The target was a PqqD family chaperone of lasso peptide biosynthesis from Amycolatopsis anabasis: MSPHLRPDIATTHTEHGTVLLDGRTGRYYQLNPTGTRILHALESGHTPAQIATQLADLHHLDPDRARRDVDAITTRLHTANLLEDP

The starting binder was a nanobody of 124 residues: QVQLVESGGGSVQAGGSLRLSCAASGSTSSIYDMAWFRQAPGKGREGVAVIGVLIVYADAVKGRFTISQDNAKNTLYLQMNSLKPEDTAMYYCAAIDPDLELIELFDEKYWDYWGQGTQVTVSS

Computed backbone of the complex, before any changes:
């Protein structure tokens, strides 16, 4: 199962990133363009490895660093309780 | 590295207006996200407004305050209208490098750069 935002998270997407509003807590979050791309790719069923390869190619990044960035954002989304429970 | 200096604070009667400014200087290899925070006497520092991916306001100031930015002058503004005594606080300018993939906007721990503050006092 691919990760998804909780359905009660309101999103506003722009070319510069995404603003999230947690309807339960009233807290606001911001994803930059890279974070937005990672979230979209995760929700579309791409694996962390596939996403990391794409980011490394696109941004001329070290592949191992790109994978750590993907894993970090996934963990941060989970820790902030923004992802739907399995 | 960025240095932030606030100005424009002062005393005003309730219902009045003030405009705060924050001059940013230093190395600017990227456009920073910027915000205003405030701290009332005896309270914690709370978020007021952010200009980043979108403009976001705290509920207490919506419709009364307007955040804006002049990139040519590296200056952040806060236009404060219909001021109330509860708006009395030290107002701080804050900035963060937009490299972080996910932040909580009104959580002060994510903001790396801070000015010294400018006092706003609203009398009844």
């Amino acid at each position: 199962m691919s990760p998804h935002l909780r359905p009660d998270i309101a999103t506003t997407h722009t070319e510069h990133g995404t603003v999230l509003l947690d309807g339960r807590t009233g807290r606001y979050y911001q994803l930059n363009p890279t974070g937005t791309r990672i979230l979209h790719a995760l929700e579309s069923g791409h694996t962390p490895a596939q996403i990391a390869t794409q980011l490394a190619d696109l941004h001329h990044l070290d592949p191992d660093r790109a994978r750590r960035d993907v894993d970090a954002i996934t963990t941060r989304l989970h820790t902030a309780n923004l992802l739907e429970d399995p | 590295q960025v240095q932030l200096v606030e100005s424009g604070g002062g005393s005003v009667q309730a219902g009045g207006s003030l405009r705060l400014s924050c001059a940013a200087s230093g190395s600017t290899s990227s456009i920073y996200d910027m915000a205003w925070f405030r701290q009332a006497p005896g309270k914690g520092r709370e978020g007021v407004a952010v200009i980043g991916v979108l403009i976001v306001y705290a509920d207490a100031v919506k419709g009364r305050f307007t955040i804006s930015q002049d990139n040519a002058k590296n200056t952040l503004y806060l236009q404060m209208n219909s001021l109330k005594p509860e708006d009395t606080a030290m107002y701080y300018c804050a900035a963060i490098d937009p490299d972080l993939e996910l932040i909580e906007l009104f959580d002060e721990k994510y903001w790396d750069y801070w000015g010294q503050g400018t006092q706003v006092t609203v009398s009844s």

The site comprised target strands spanning Thr12 to Val19 and Arg27 to Leu31, the adjoining Asn32, and a helical surface bearing Ile73, Arg76 and Leu77. The nanobody's CDR3 paired its backbone with target Tyr28, Gln30 and Asn32, while CDR2 lay around target Val19. Numbering is sequential along each chain, and all mutations were in the binder. Structures and outcomes alike were computed rather than measured, and may not reflect real binding.

The first candidate carried P98S/E104W in CDR3. Pro98 had grazed target Asn32, while Glu104 had rested against target Tyr29 and formed a salt bridge with Arg27. All told, the variant was predicted to bind more weakly than the starting design, which remained the reference. Trp104 kept the packing but lost the salt bridge, a loss that may have outweighed a new hydrogen bond from binder Asp99 to target Asn32.

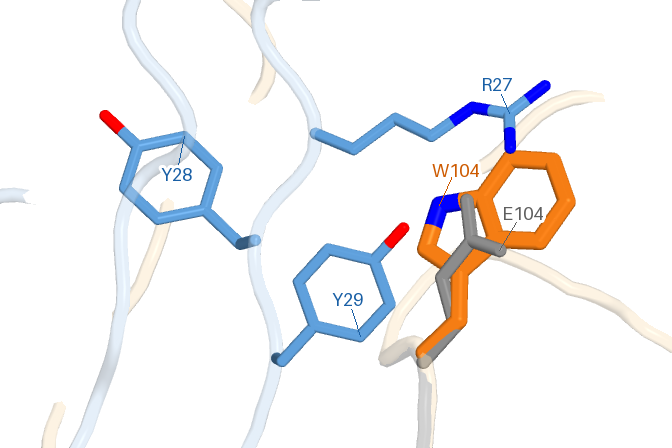
E104W is shown with the old side chain in gray, the new in orange, and target Arg27, Tyr28 and Tyr29 in blue. Throughout, dashed lines are the polar contacts of just the one model drawn; the text goes by what most predictions agree on, which may be fewer bonds.

D33N/L102F altered Asp33 of CDR1, hydrogen-bonded to target Gln30, and Leu102 of CDR3, seated among target Tyr29, Leu31, Arg76 and Leu77. The model estimated that the pair boosted binding, and this candidate became the reference. Asn33 kept the hydrogen bond, while Phe102 additionally reached target Leu82 and bonded through its backbone to Arg76. Better filling of a largely hydrophobic pocket was plausible, although neither mutation was tested alone.

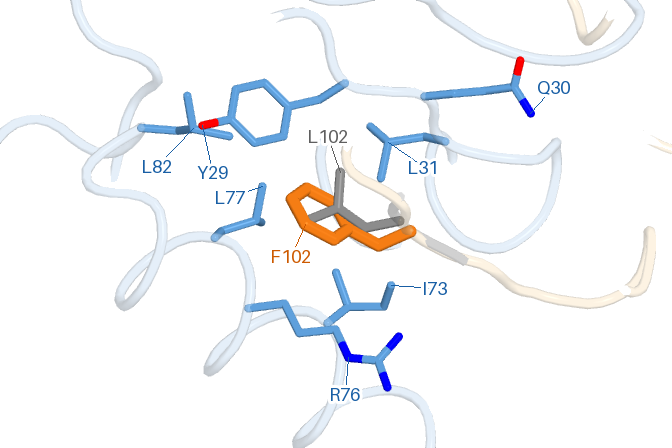
L102F is shown among target Tyr29, Leu31, Arg76, Leu77 and Leu82.

V53K/E104M replaced the salt-bridging Glu104 and CDR2's Val53, which had nestled against target Thr14, His16, Gly17, Val19 and Gln30. Predicted binding deteriorated sharply. Lys53 touched only His16 and lost the backbone hydrogen bond to Gln30, while Met104 packed without a salt bridge. A long, charged side chain probably suited the recess poorly, compounding the lost charge pair.

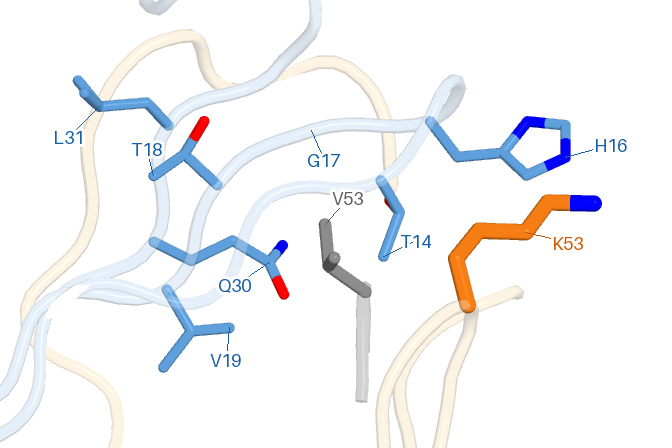
V53K is shown with target Thr14, His16, Val19 and Gln30.

D99Y/F102T changed Asp99, whose backbone had bonded to target Asn32, and the pocket residue Phe102. Against the reference, the variant lost heavily on predicted affinity. No reliable binding pose emerged, so contacts offered no explanation, though threonine may have been too small and polar for the pocket.

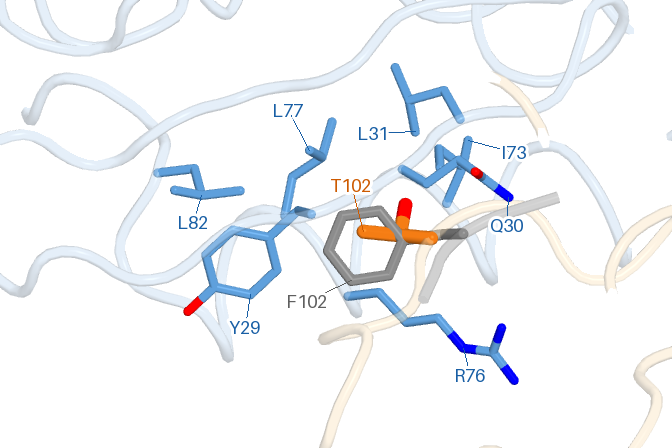
F102T is shown with target Tyr29, Leu31 and Leu77.

V53L/E101A enlarged Val53 in its recess and shortened Glu101, which had touched target Asn32, Thr34 and Ile73 near the like-charged Asp69. The pair amounted to a roughly neutral change in modelled binding and was not retained. Leu53 made much the same contacts as valine, and Ala101 kept the backbone bond to Asn32 but packed only against Ile73. Relief of repulsion may have offset the lost packing.

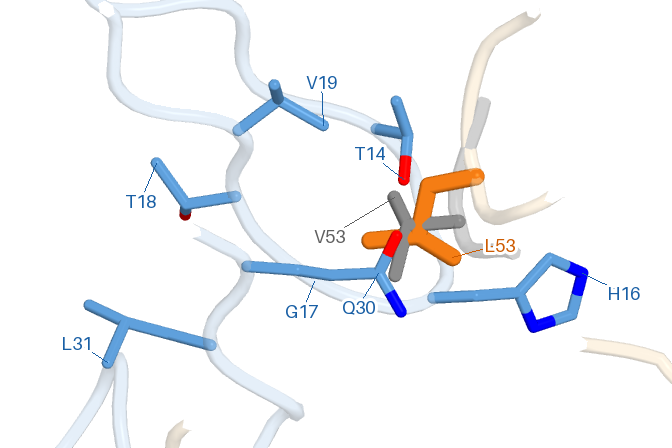
V53L is shown beside target His16, Gly17, Thr18 and Val19.

F102L/I103V restored leucine to the pocket and trimmed Ile103, which had both packed against target Gln30 and paired with its backbone. The computed result was a regression from the reference. Leu102 gained target Ile73 but lost Leu82, and Val103 kept only the backbone pairing. Reduced bulk at either position could have been responsible.

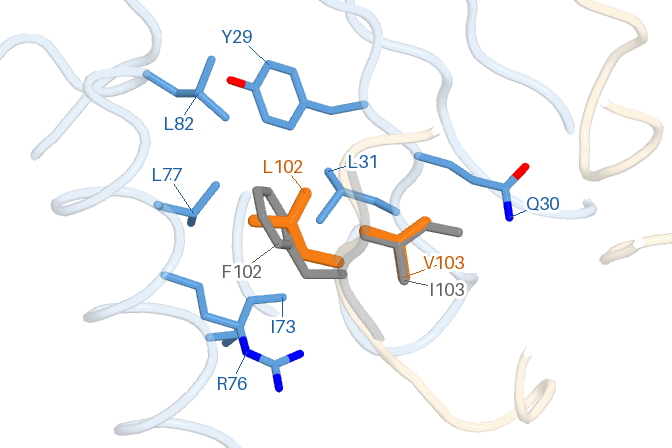
F102L and I103V are shown with target Gln30, Ile73 and Leu82.

L105Q/Y110G concerned two CDR3 residues. Leu105 had paired with the backbone of target Tyr28 and lain against Tyr28 and Gln30, whereas Tyr110 had only brushed target Arg76. Overall, the variant was predicted to bind far more weakly. It could not be placed with confidence; loss of the nonpolar leucine was one possible cause, and added flexibility from glycine another.

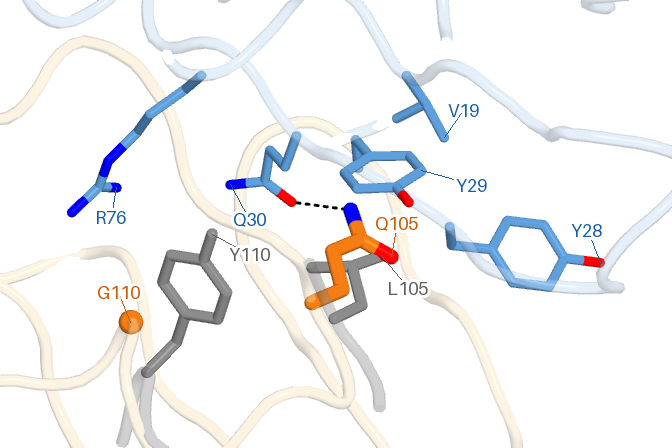
L105Q and Y110G are shown with target Tyr28, Gln30 and Arg76.

L54K/I103V repeated the trimming beside target Gln30 and replaced Leu54 of CDR2, which had contacted target Thr12, Thr14 and Val19. The model estimated stronger binding, and both mutations entered the reference. Lys54 retained Thr12 and Val19, Val103 kept its backbone pairing, and binder Val53 gained target Thr18. These contacts did not readily explain the improvement.

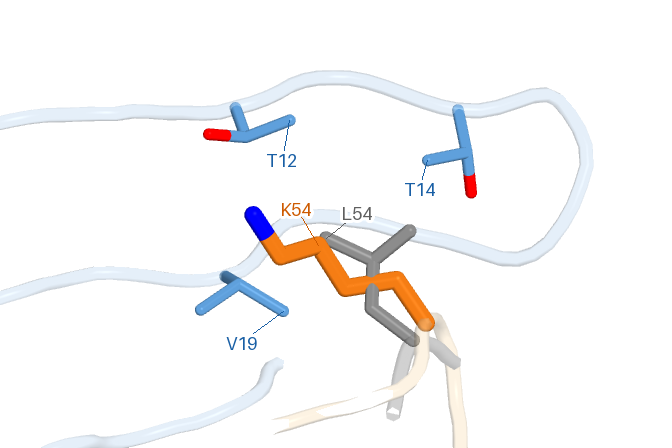
L54K is shown beside target Thr12, Thr14 and Val19.

V53Q/V103I substituted Val53, in the recess around target Gly17, and reverted Val103, the backbone partner of target Gln30. Predicted binding persisted essentially unchanged, and the reference stood. Gln53 hydrogen-bonded to target Thr14 and the backbones of His16, Gly17, Thr18 and Leu31, while Ile103 added no contact. The new bonds perhaps only repaid the cost of removing the amide from water.

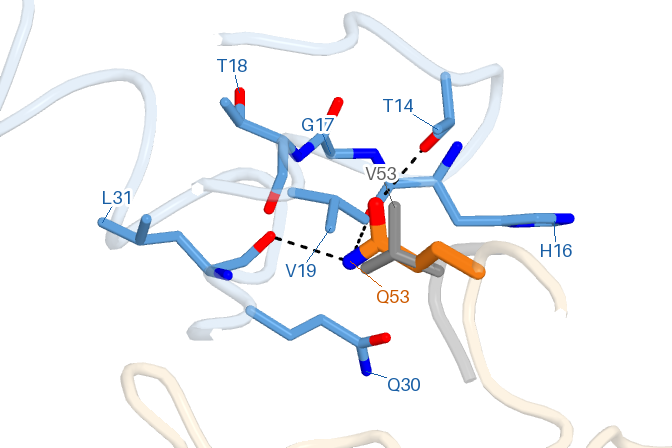
V53Q is shown with target Thr14, His16, Gly17, Thr18 and Leu31.

V53S/F102L reduced both Val53 in the same recess and Phe102, which had extended to target Leu82. The variant lost to the reference on predicted affinity. Ser53 gained hydrogen bonds but left target Val19, whereas Leu102 kept the pocket contacts and added target Ile73. Polar bonds may have compensated poorly for the nonpolar bulk removed at the two positions.

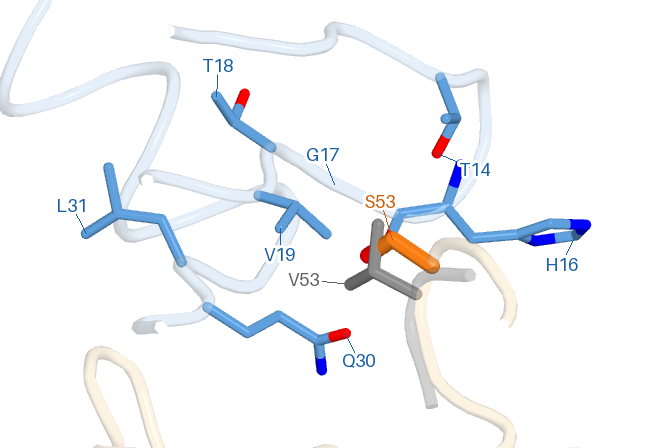
V53S is shown with target Thr14, His16, Val19 and Gln30.

L100W/E104D/L105R altered Leu100, whose backbone had bonded to target Asn32, Glu104, the partner of target Arg27, and Leu105, which had rested on target Tyr28. The set represented a large downgrade in modelled binding. No dependable pose was obtained. A charge at position 105 or a shorter acid at 104 might have disturbed the strand pairing, but the mutations could not be separated.

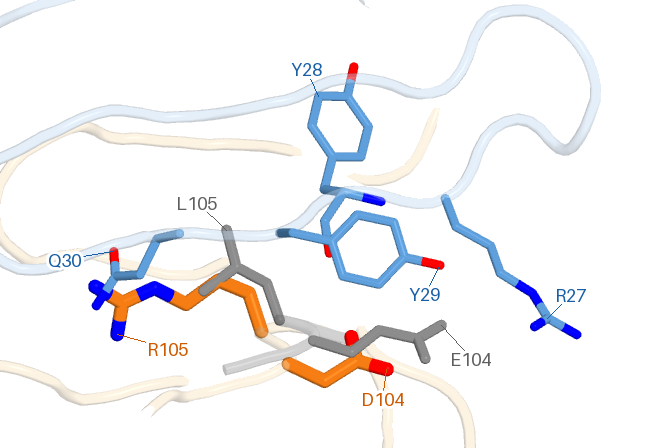
L105R and E104D are laid onto the earlier design's pose beside target Arg27, Tyr28, Tyr29 and Gln30.

L105Y/F106K replaced Leu105 and Phe106, both of which had leaned on target Tyr28. The prediction was a severe regression from the reference. The binding geometry was left uncertain, although the result was consistent with a need for closely fitting nonpolar side chains around that ring.

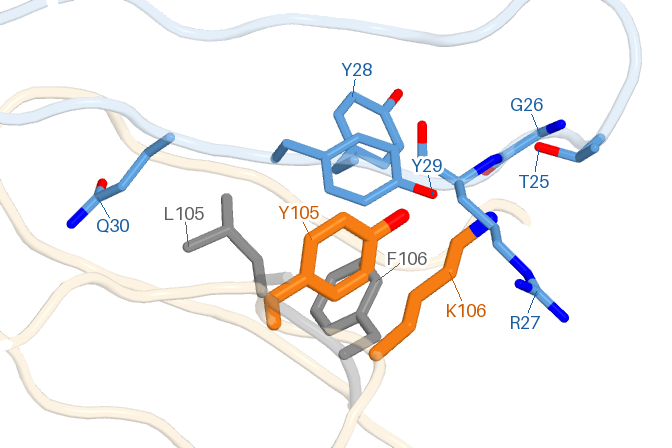
L105Y and F106K are laid onto the earlier design's pose beside target Arg27, Tyr28 and Gln30.

E101L/F102M/Y110E changed Glu101 near target Asp69, Phe102 in the pocket, and Tyr110, by then hydrogen-bonded to target Arg76. Taken together, the mutations were predicted to strengthen binding, and all were carried forward. Leu101 lay against target Thr34, Gly35, Asp69 and Ile73. Met102 exchanged target Leu82 for Ile73 and bonded through its backbone to Arg76, with which Glu110 formed a salt bridge. Better charge complementarity probably contributed, though no mutation could be credited individually.

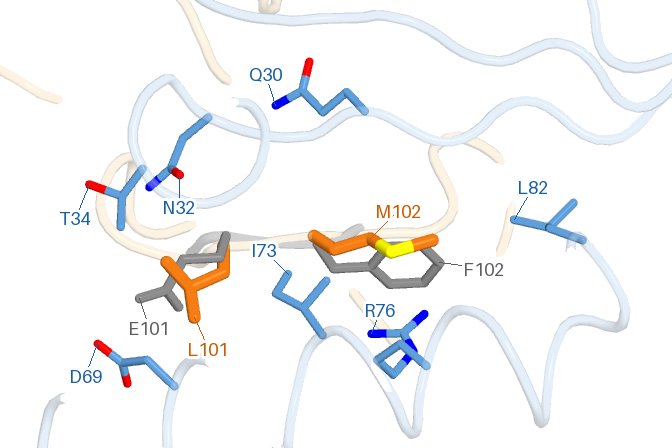
F102M and E101L are shown with target Thr34, Asp69, Ile73 and Arg76.

V56S/D99T/L100N affected CDR2's Val56, which had touched target Tyr28, and Asp99 and Leu100, whose backbones had bonded to target Asn32. The model estimated that binding diminished. Asn100 kept its bond, but Ser56 and Thr99 scarcely reached their partners, and binder Val53 lost target His16. Loosening at several points seemed the likeliest cause.

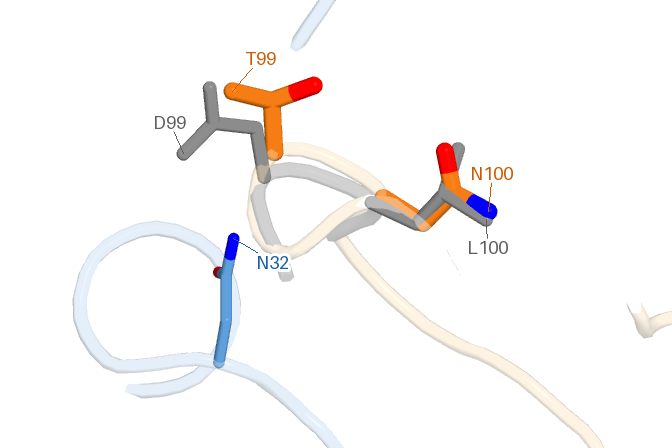
L100N and D99T are shown beside target Asn32.

K54M/L101P replaced Lys54, against target Thr12 and Val19, and Leu101, against the target helices. Expected binding stayed about level, and the reference was kept. Met54 added target Thr14, while Pro101 preserved the backbone bond to target Asn32 but lost Thr34 and Gly35. Binder Asn33 and Val53 also shed contacts, so the interface did not clearly account for the tie.

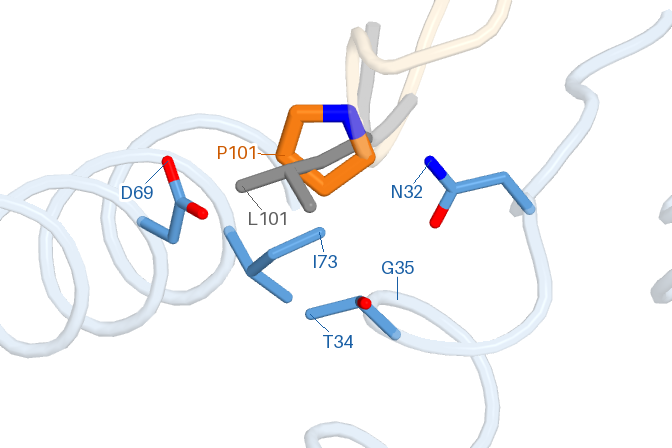
L101P is shown with target Asn32, Thr34, Gly35, Asp69 and Ile73.

D99N/L105D neutralized Asp99, beside target Asn32, and put an acid in place of Leu105, against target Tyr28 and Gln30. The variant fell far behind the reference on predicted affinity. The model found no trustworthy arrangement, as with every replacement of Leu105, which implicated that position without isolating it.

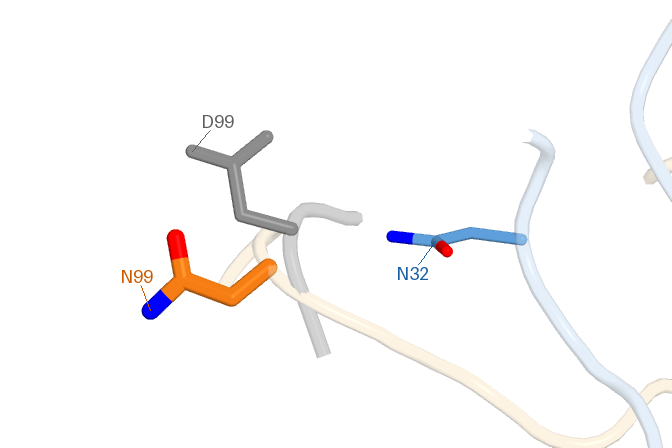
D99N is laid onto the earlier design's pose beside target Asn32.

The best design overall carried D33N/L54K/E101L/L102M/I103V/Y110E and was predicted to bind far better than the start, through a confidently modelled interface: QVQLVESGGGSVQAGGSLRLSCAASGSTSSIYNMAWFRQAPGKGREGVAVIGVKIVYADAVKGRFTISQDNAKNTLYLQMNSLKPEDTAMYYCAAIDPDLLMVELFDEKEWDYWGQGTQVTVSS

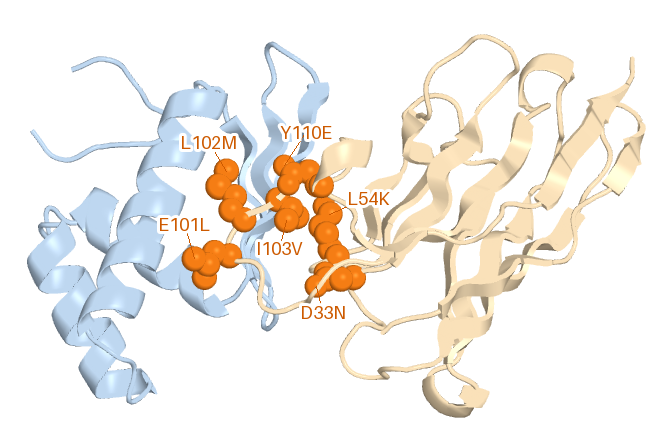
The final complex is shown with the target in pale blue, the binder in pale orange, and side chains differing from the start as orange spheres.

The predictions favored a binder whose CDR3 backbone paired with target Tyr28, Gln30 and Asn32 through positions 105, 103 and 101. Along that stretch they preferred an uncharged residue such as leucine at 101, near target Asp69, and a sizeable hydrophobic one, phenylalanine or methionine, at 102, while either valine or isoleucine served at 103. Glutamates at 104 and 110 complemented target Arg27 and Arg76, and the nonpolar Leu105, Phe106 and Val56 covered target Tyr28. In CDR2, position 53 appeared to accept valine, leucine or glutamine, and position 54 lysine or methionine.

Because mutations always came in groups, the features to avoid were inferred. The predictions weighed most consistently against replacing binder Leu105, and also against giving up Glu104, placing lysine or serine at 53, or putting a small polar residue at 102 or 56. Additional hydrogen bonds were not in themselves a sign of stronger predicted binding.